Student: The site on this target looks chemically awkward. Acidic and basic side chains sit close together, stretches of backbone are exposed, and a small greasy area lies alongside. A binder has to pair charges without placing like against like, and also cover the greasy part. The target is a universal stress protein from Burkholderiales, perhaps one domain of it, and the binder is a nanobody.
Target sequence: MYKRILVPLDGSRFSEEIIPYAAGLAAVHDTDLTFLRVVNTASRKDEAAAYVEQLASAWNARSLCVLAPGDVAQAVLKESDHKPITLLAMTSRGHSGLAEALLGSVAQRVMRDAGGPVLMYHPNGRHDPGHLPVQVNHVMLALDGGTPSETMAGDAARFAQWINADLEVVSVIGSPTAAEIGEASTGEMTSLESSYVRSRAHQLGKQYGVEVNWDTLHGDPAKAITEHVGSRHDIILAMTTRRQDALEAAVLGSVTASCLRTAGVPVLMRLP
Starting nanobody sequence: EVQLVESGGGLVQAGGSLRLSCVASGISIESNRLAWYRQPPGNERDWVATINEYSIRYADSVKGRFTVSRDNAKNTLYLQMNSLEPEDTATYYCWDKSSQIWGQGTLVTVSS

Predicted starting complex, target first:
């Protein structure tokens, strides 16, 4: 599926927190793992190059250091273009780590302009990202019945198959495709949603040759998904950002944004 | 089904110009991220240019000489290549990021 995993880093420990996941994904097929450091001033290039070279050596990765005054996001996107089958794996923030805004400016620009799935991790302030690759055993896909969710279903299934993970297909009672839910009985809604989710999971399993599990969840979508993830760290969420709205000012939808902030695992996501 | 069909390649002398076309079906060229790549004889594919809804990016080796444009009515992507050099000799491919589909390619030969 991917020929390279590209990890943009800004020199902060927060930006490094995705590396164990990126390394774990790269290890499945010995995929090219490349760490990218972009600097906006020439005076910082030697220090930045040394930083990224040392970090790459520790993870058996390649290193790149690029000078790009005034447009870090453009440099990241241009580097991803050099190999057409590149997965960008990055944190939602770097230097500002635990700041109130979910996405830093580079992450926002990458999400808008990448044109395909991006692996995004919200740094949690644990100052040691670990030294071992994370083996990802599960990809969790949240369905809502909409066209953007259906597009992501194919991407999630191919990704799970590519890394030898199973696909966990879930739906939350109260999804946007069921904006009218509310007053229907919980039993009736659960029965309908279970039939939909089970059927879709079996279709994806057959179509992509991936092991599947399925479930229906209840309550607030972001909270239900995050609680279903629990304390597991060998899982990636697969989500989309525009399944229901005609106008989008924000880069992410509210459910995806909340999951990214709180789930404690990477989110594979795309704009439709 | 997504298909990309390139055309417009041929033999041209150094300093000359060519315009390549990529006709798309199964996707909308207006909303998708599309790219031009080239494969010189005996070498790996190199990135040339990327276009999406908001921006166009060029490889340094072609910046200022090549221009990407699109015609939404014809669902066609163009690569205008000016001031061609022998090093531009390659098979040129159109690529769609969302589907990961390649065109069949069109050969450009630049003679000195």
């Amino acid at each position: 599926m991917y020929k390279r995993i590209l990890v943009p880093l800004d020199g902060s420990r927060f930006s490094e927190e995705i590396i164990p996941y990126a390394a774990g994904l790269a290890a499945v097929h010995d995929t090219d793992l490349t760490f990218l450091r972009v600097v906006n001033t020439a005076s910082r290039k030697d220090e930045a190059a040394a930083y990224v070279e040392q970090l790459a050596s520790a993870w058996n990765a390649r290193s790149l250091c690029v000078l790009a005054p005034g447009d870090v996001a453009q440099a990241v996107l241009k580097e991803s273009d050099h190999k057409p089958i590149t997965l960008l794996a990055m944190t939602s923030r770097g230097h500002s780590g635990l700041a109130e805004a979910l996405l830093g400016s580079v992450a926002q620009r990458v999400m808008r302009d990448a044109g395909g799935p991006v692996l995004m991790y919200h740094p949690n302030g644990r100052h040691d990202p670990g030294h071992l690759p994370v083996q990802v055993n599960h990809v969790m896909l949240a369905l809502d019945g909409g066209t953007p969710s259906e597009t992501m279903a194919g991407d999630a299934a191919r990704f799970a198959q590519w890394i030898n993970a199973d696909l966990e297909v879930v739906s939350v009672i109260g999804s946007p495709t069921a904006a009218e839910i509310g007053e229907a009985s919980t039993g009736e809604m659960t029965s309908l949603e279970s039939s939909y989710v089970r059927s879709r999971a079996h279709q994806l399993g057959k179509q992509y040759g991936v092991e599947v599990n399925w479930d229906t969840l209840h309550g607030d979508p972001a909270k239900a998904i995050t609680e279903h993830v629990g304390s597991r760290h060998d899982i990636i969420l697969a989500m989309t950002t525009r399944r229901q709205d005609a106008l989008e000012a924000a880069v992410l939808g509210s459910v995806t944004a909340s999951c990214l902030r709180t789930a404690g695992v990477p989110v594979l996501m795309r704009l439709p | 089904e997504v298909q990309l069909v390139e055309s417009g390649g041929g033999l041209v002398q150094a300093g000359g110009s060519l315009r390549l076309s990529c006709v798309a079906s199964g996707i909308s060229i207006e909303s998708n991220r599309l790219a031009w790549y080239r494969q010189p004889p005996g070498n790996e594919r190199d990135w040339v240019a990327t276009i999406n809804e908001y921006s166009i990016r060029y490889a340094d080796s072609v910046k200022g000489r090549f221009t990407v444009s699109r015609d939404n009515a014809k669902n066609t992507l163009y690569l205008q290549m000016n001031s061609l050099e022998p090093e531009d000799t390659a098979t040129y491919y159109c690529w769609d990021k969302s589907s990961q589909i390649w065109g069949q390619g069109t050969l450009v030969t630049v003679s000195s």
How should I read the results, and the numbering?

Tutor: Every effect we discuss rests on an interface score from a structure prediction model, so structures and outcomes alike are computed, not measured. Residues are numbered sequentially along each chain, not by an antibody scheme. Each design is compared with the parent sequence, meaning the best one so far.

Student: Take Ser55→Lys in CDR2 first. What does the serine do, and what happens?

Tutor: Ser55 only grazes the target's Asp113. With lysine there, the design underperforms in silico by a wide margin, so the parent sequence stays. The model settles on no reliable pose, so there are no new contacts to read. A positive charge near an acid sounds helpful, but lysine is much longer than serine, and its bulk may be the difficulty.

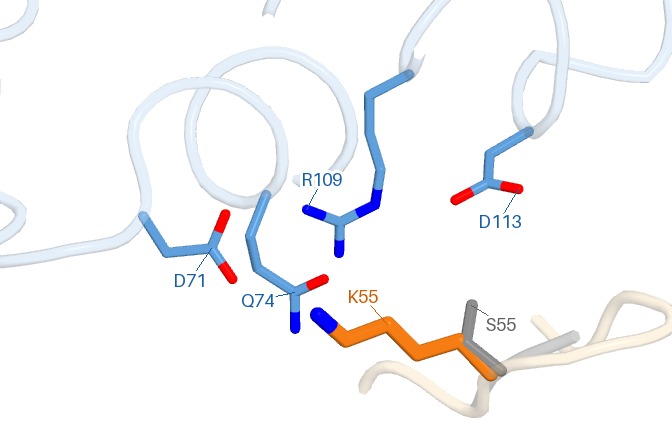
Ser55→Lys modelled in the parent's pose, near the target's Asp71, Gln74, Arg109 and Asp113, with the old side chain gray, the new one orange and the target blue. The close-ups each come from a single predicted structure, whose polar contacts are dashed; the text counts only contacts that most of the models share.

Student: Next is Tyr58→Val, also in CDR2. Is the tyrosine doing much?

Tutor: It makes only slight contact with the target's Lys78. Even so, the valine design is expected to be a weaker binder, by a plain margin, and the mutation is dropped. Its placement is too uncertain to list contacts. Valine has neither the aromatic ring nor the hydroxyl, and losing one or both may matter here.

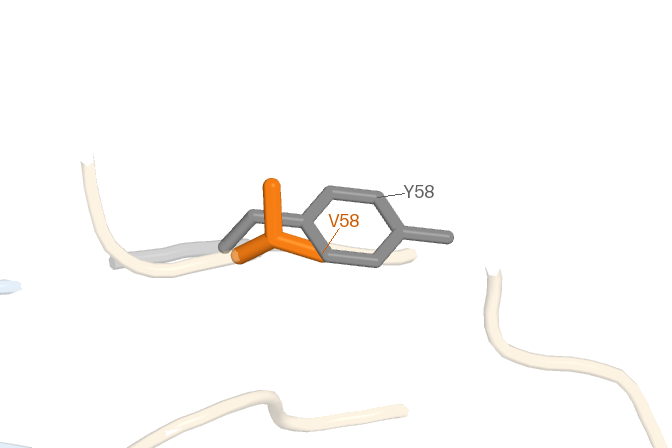
Tyr58→Val modelled in the parent's pose, with no target residue close enough to be drawn.

Student: What about Tyr54→Arg, at the tip of CDR2?

Tutor: Tyr54 lightly touches the target's Arg112 and Asp113. Predicted affinity stays about level with the arginine, so the parent sequence is kept. The new side chain comes close to Arg112, which carries the same charge. Nearby Asp113 may offset that repulsion, which would fit a neutral result.

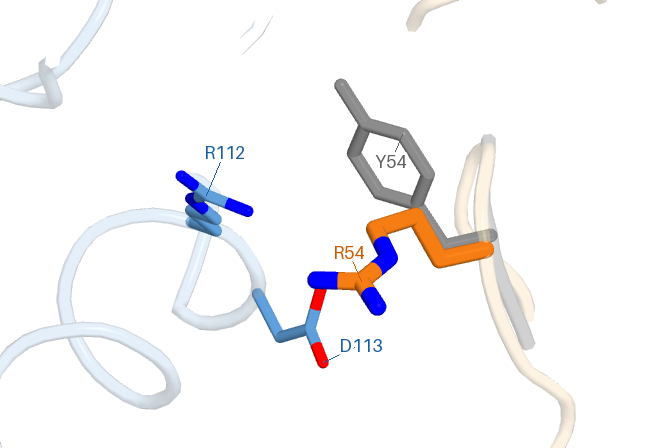
Tyr54→Arg beside the target's Arg112 and Asp113.

Student: Now CDR3, with Gln100→Arg. What surrounds that glutamine?

Tutor: It skims the target's Met1, Tyr2 and Ile85. The arginine design is expected to be a far weaker binder, and the parent sequence is unchanged. The prediction gives no dependable pose. Probably a full positive charge is poorly suited to such largely nonpolar neighbours.

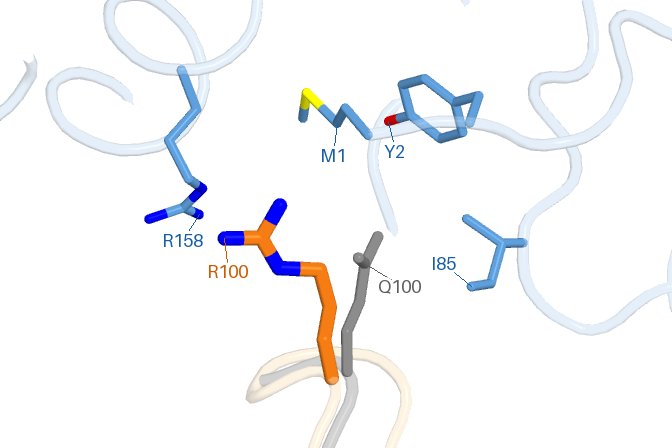
Gln100→Arg modelled in the parent's pose, near the target's Met1, Tyr2, Ile85 and Arg158.

Student: Back in CDR2, consider Thr50→Tyr. Both residues have a hydroxyl, so could tyrosine do the same job?

Tutor: Thr50 hydrogen-bonds to the target's Asp81. In silico, the tyrosine design underperforms heavily, and the threonine stays. No trustworthy binding arrangement emerges. Since tyrosine also carries a hydroxyl, its much greater size is the likelier problem.

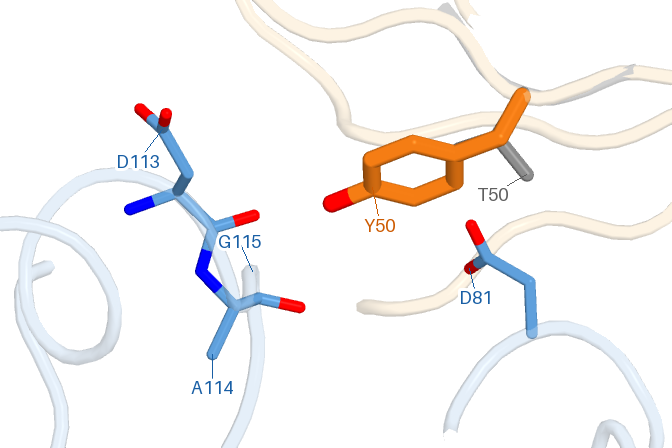
Thr50→Tyr modelled in the parent's pose, near the target's Asp81, Asp113, Ala114 and Gly115.

Student: Ser98→Glu in CDR3 puts an acid near a basic residue of the target. What does the serine do there?

Tutor: It hydrogen-bonds to the target's Arg270. With glutamate, predicted affinity falls sharply, so Ser98 remains. Opposite charges would argue for the mutation, and since the model finds no convincing pose, the contacts can't tell us why it fails.

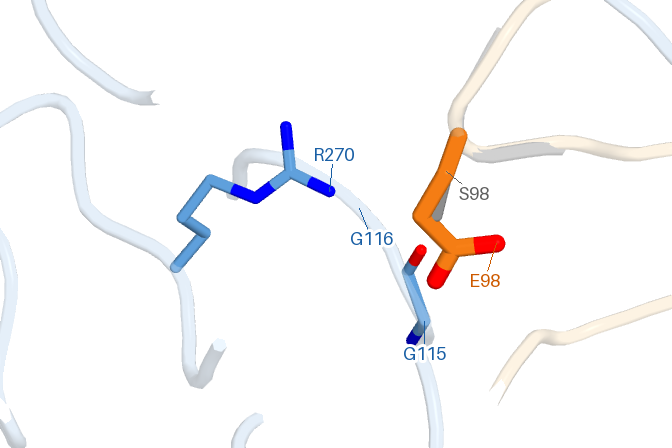
Ser98→Glu modelled in the parent's pose, near the target's Gly115, Gly116 and Arg270.

Student: Here is a triple, Tyr54→Arg/Ser55→His/Tyr58→Asn. What do those three touch at present?

Tutor: All three contacts are light: Tyr54 with the target's Arg112 and Asp113, Ser55 with Asp113, and Tyr58 with Lys78. Together the mutations make a design that is expected to bind far more weakly, and none is kept. The interface can't be read with confidence. Because Tyr54→Arg is neutral alone, the loss more likely involves the other two, or the combination, but nothing here separates them.

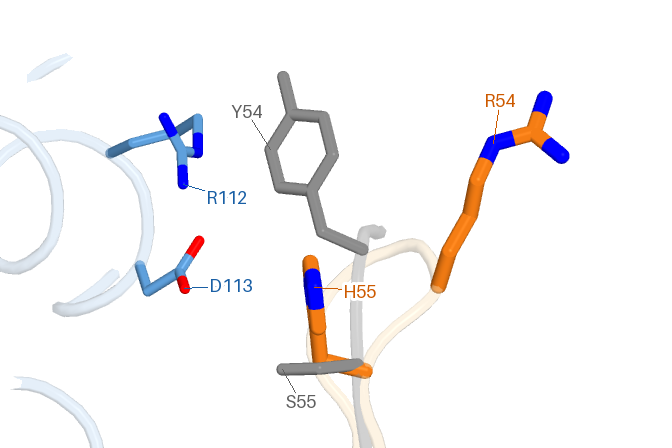
Tyr54→Arg and Ser55→His modelled in the parent's pose, near the target's Arg112 and Asp113.

Student: Tyr58→His tests position 58 by itself again. How does that compare with the parent sequence?

Tutor: Tyr58 has that same slight contact with the target's Lys78. The histidine design performs about as well in silico, and the parent sequence carries on. His58 keeps the light touch on Lys78, while the binder's Gln100 now rests on the target's Ile85. Like tyrosine, histidine is aromatic and polar, which may be why it is tolerated where valine is not.

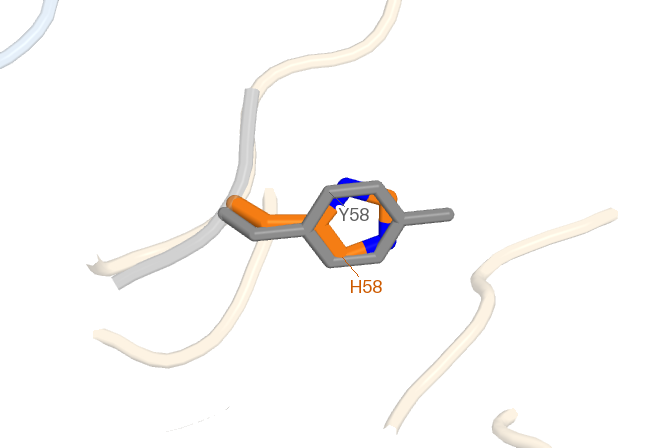
Tyr58→His, with no target residue close enough to be drawn.

Student: Another triple: Arg33→Ala/Tyr54→Gly/Arg57→Lys. Arg33 is in CDR1, so what is its role?

Tutor: It has a large one. Arg33 forms a salt bridge with the target's Asp81, hydrogen-bonds to the backbone of Asp113 and Ala114, and lies against Ala114 and Gly115. Arg57 also pairs with Asp81 and covers Gln74, Leu77 and Lys78, while Tyr54 adds its light contacts. The triple underperforms by a wide margin in silico, and all three residues stay. There is no firm pose to examine. Alanine can't replace arginine's charge, which is a plausible part of the loss, though the three mutations are not tested apart.

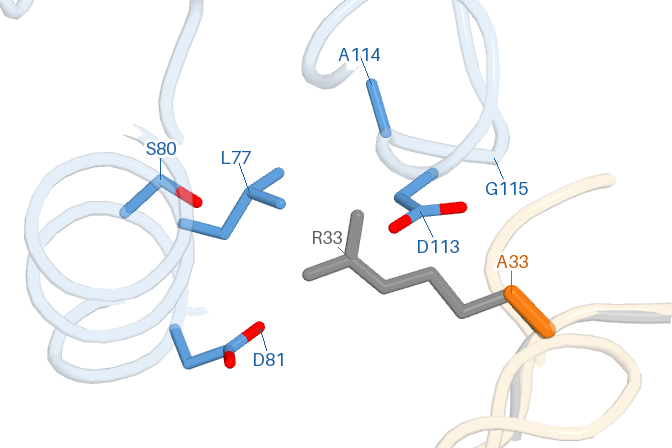
Arg33→Ala modelled in the parent's pose, near the target's Leu77, Ser80, Asp81, Asp113, Ala114 and Gly115.

Student: Then Tyr54→Trp, a larger aromatic at the CDR2 tip. What changes?

Tutor: Tyr54 is still only brushing the target's Arg112 and Asp113. Swapping in tryptophan leaves predicted affinity essentially where it was, and the parent sequence is retained. Trp54 does lie against Arg112 and Arg243, so it makes fuller contact. That gain seems to add little, and the contacts don't say why.

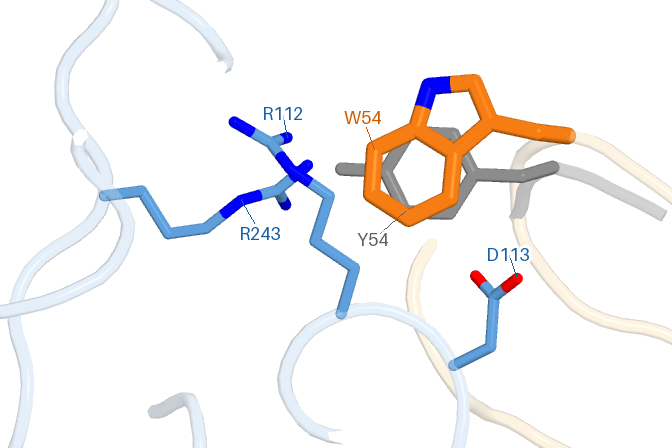
Tyr54→Trp near the target's Arg112, Asp113 and Arg243.

Student: The next triple spans all three loops: Glu30→Lys/Arg57→Ser/Ser98→Asn. What is at stake?

Tutor: Glu30 has no steady contact with the target. Arg57 has its salt bridge with Asp81 and its cover over Gln74, Leu77 and Lys78, and Ser98 has its hydrogen bond to Arg270. The triple outperforms the parent sequence in silico by a large margin and becomes the new parent.

Lys30 still touches nothing steadily, and Ser57 keeps only a contact with Lys78. Asn98 sits against the target's Gly115 and hydrogen-bonds to its backbone, while its own backbone bonds to Arg270. Around them, Arg33 gains a bond to the backbone of Leu77 but loses its bond to the backbone of Ala114 and its contact with Gly115. Lys97 also loses a bond to Ala114's backbone, Thr50 now rests on Asp81, and Trp95 on Ile85. Removing a positive charge beside Lys78 and adding a polar side chain at 98 could both help, but the credit can't be divided.

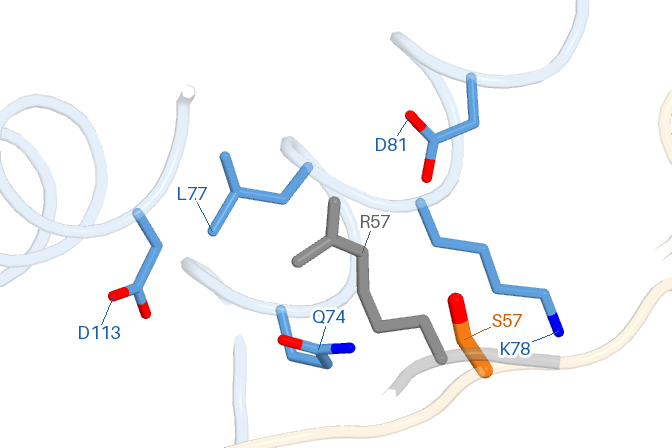
Arg57→Ser near the target's Gln74, Leu77, Lys78, Asp81 and Asp113.

Student: On that new parent, Asn52→Ser is a small change in CDR2. What does the asparagine contribute?

Tutor: In this parent it has only a glancing contact with the target's Asp113. The serine design is expected to be a much stronger binder, so it takes over as the parent sequence. Ser52 hydrogen-bonds to Asp113, and Arg33 now forms a salt bridge with that same acid. Perhaps the smaller side chain leaves room for both to reach it.

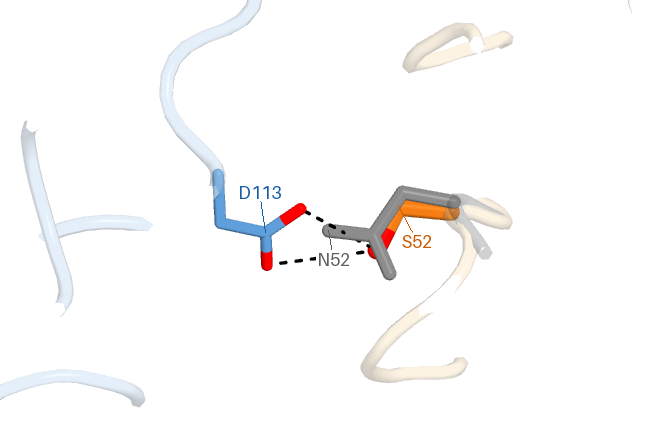
Asn52→Ser beside the target's Asp113.

Student: Tyr54→Gln removes the aromatic ring at the CDR2 tip. Does the ring matter now?

Tutor: In the current parent, Tyr54 lies against both Arg112 and Asp113 of the target. With glutamine, the computed result is nearly unchanged, so the tyrosine is kept. Gln54 retains the contact with Asp113 but not the one with Arg112. An aromatic ring does not seem essential here.

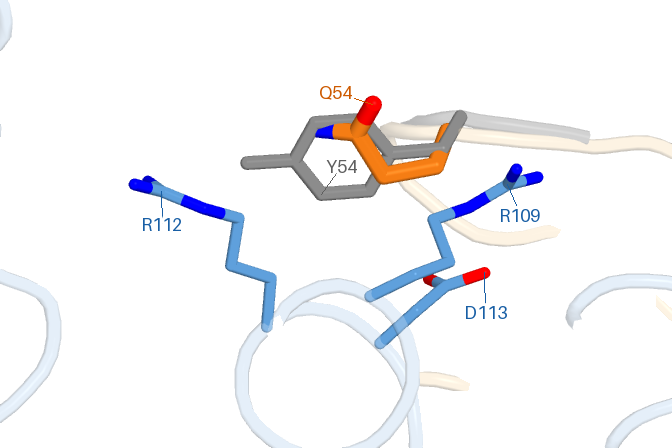
Tyr54→Gln near the target's Arg109, Arg112 and Asp113.

Student: Now Arg33→Lys/Thr50→Ile/Ser55→Thr. All three look like conservative swaps. What do the originals do?

Tutor: Arg33 pairs with Asp81 and Asp113, bonds to the backbone of Leu77 and Asp113, and rests on Leu77 and Ala114. Thr50 hydrogen-bonds to Asp81 and sits against it, and Ser55 bonds to Gln74 and Asp113. Predicted affinity falls by a large amount, and the parent sequence stands.

Lys33 keeps both salt bridges but loses the bond to Leu77's backbone. Ile50 still touches Asp81 without bonding to it, and Thr55 no longer reaches Gln74. Trp47 also loses Asp81, and Ser57 loses Lys78, while Trp95 gains Pro84. Lost hydrogen bonds are a reasonable suspect, but this design can't say which mutation does the harm.

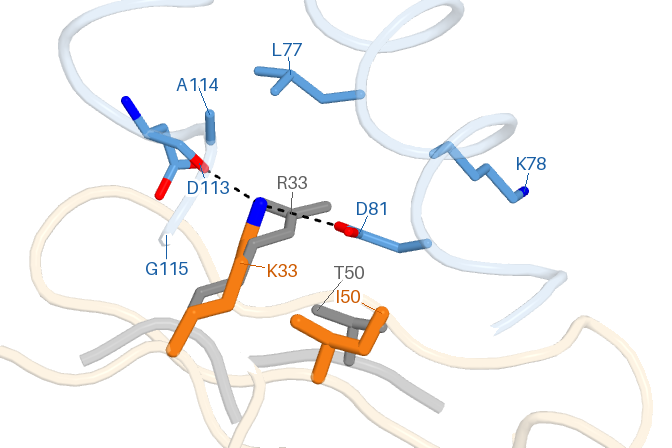
Arg33→Lys and Thr50→Ile near the target's Leu77, Lys78, Asp81, Asp113, Ala114 and Gly115.

Student: So what does Thr50→Ile do alone?

Tutor: The starting point is the same: Thr50 both bonds to and rests on Asp81. Alone, the isoleucine is still expected to make a much weaker binder, and threonine remains. Ile50 touches Asp81 but cannot hydrogen-bond through its side chain. Arg33 also loses Ala114, Trp47 loses Asp81, and Ser57 exchanges its contact with Lys78 for a bond to Gln74, while Trp95 gains Pro84. Leaving an acid without its polar partner probably costs more than the added grease returns. This one mutation could account for much of the triple's loss, though the other two remain unjudged.

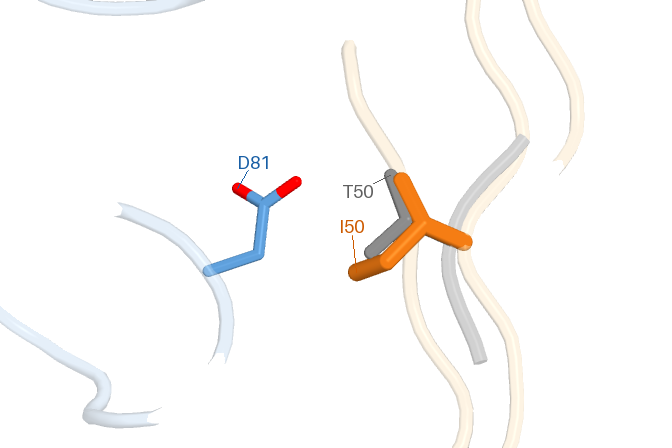
Thr50→Ile beside the target's Asp81.

Student: Gln100→Phe returns to CDR3. What would phenylalanine replace?

Tutor: In this parent, Gln100 hydrogen-bonds to the target's Arg158. The phenylalanine design outperforms its parent in silico, by a plain margin, and becomes the parent sequence. Phe100 gives up that bond and settles against Met1, Tyr2, Ile85 and Pro117. A greasy aromatic ring suits these mostly nonpolar neighbours, which also fits the poor showing of arginine.

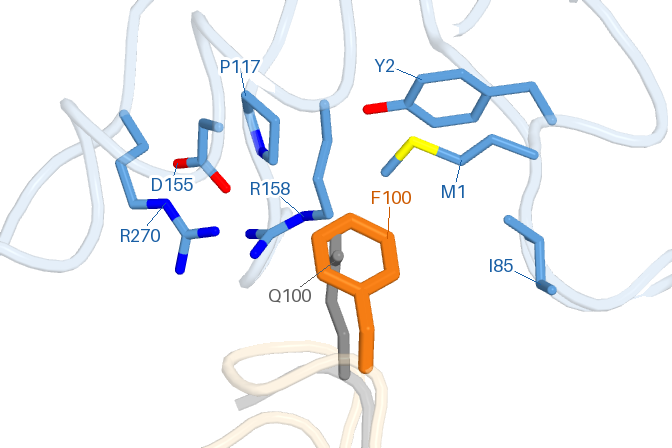
Gln100→Phe near the target's Met1, Tyr2, Ile85, Pro117, Asp155, Arg158 and Arg270.

Student: On that parent, consider Glu53→Trp/Tyr54→Trp/Ser57→Asp. What do the three CDR2 residues touch?

Tutor: Glu53 lightly meets the target's Arg243, Tyr54 lies on Arg112 and Asp113, and Ser57 rests on Lys78. The design underperforms its parent badly in silico, and none of the mutations is kept. Trp53 now grazes Asp113 instead of Arg243, Trp54 keeps both of tyrosine's contacts, and Asp57 adds a bond to Gln74 while touching Gln74 and Lys78. Those contacts don't explain so large a drop. Losing Glu53's negative charge near Arg243 may contribute, but the mutations aren't separated.

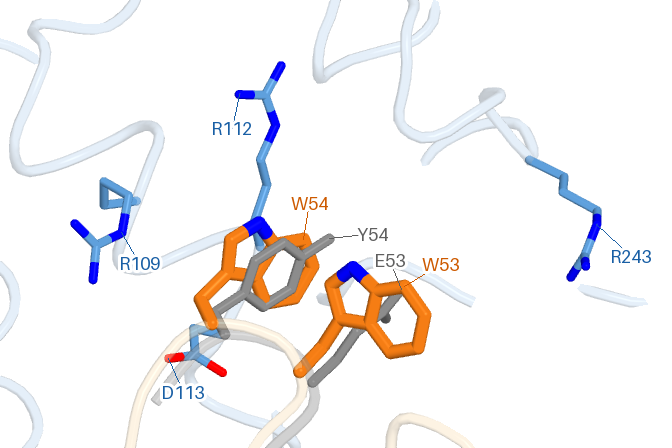
Glu53→Trp and Tyr54→Trp near the target's Arg109, Arg112, Asp113 and Arg243.

Student: Which design comes out best overall, then?

Tutor: The one with Phe100, which also carries Lys30, Ser52, Ser57 and Asn98. It is predicted to be far stronger than the starting nanobody, and its modelled interface is confident.
Best nanobody sequence: EVQLVESGGGLVQAGGSLRLSCVASGISIKSNRLAWYRQPPGNERDWVATISEYSISYADSVKGRFTVSRDNAKNTLYLQMNSLEPEDTATYYCWDKNSFIWGQGTLVTVSS

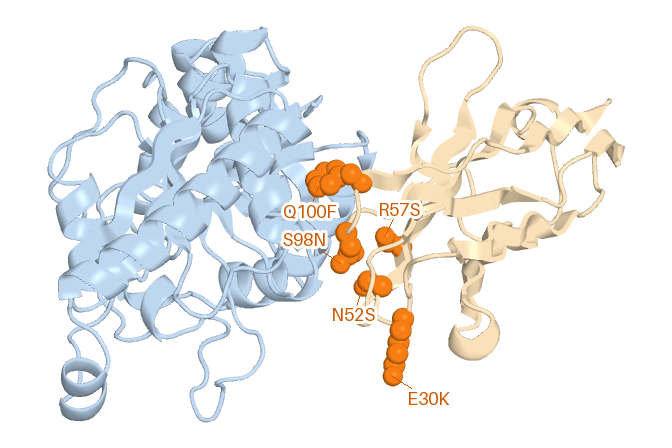
The whole final complex, with the target pale blue, the binder pale orange and the side chains that differ from the start shown as orange spheres.

Student: What does this target want from a binder?

Tutor: The predictions favor polar, well-sized side chains around the target's two acids, Asp81 and Asp113. Arg33 pairs with both, though its replacements were tried only in groups, so its own value is inferred. Position 50 has the clearest rule: threonine, small and able to hydrogen-bond, is favored over bulky tyrosine and greasy isoleucine. Serine is preferred to asparagine at 52. At 55, a small serine looks safest: lysine alone does badly, while histidine and threonine appear only in losing groups.

Toward the greasy area, position 100 favors an aromatic such as phenylalanine and disfavors arginine. Trp95, Trp102 and Tyr37 also cover Ile85 or Pro84, but they were never changed. At 98, asparagine arrives in a winning group, so its share is uncertain, while glutamate alone is predicted to be harmful despite Arg270 nearby.

Other positions are more forgiving, or less clear. Position 54 accepts tyrosine, arginine, tryptophan or glutamine with little predicted change. Position 58 tolerates histidine but not valine, which hints at a need for a polar aromatic. Ser57 belongs to the winning group, and aspartate there appears only in a losing one. So the predictions advise against bulk or lost polarity at 50, a long charged chain at 55, an acid at 98 and a positive charge at 100. Whether any of these nanobodies really binds is still unknown.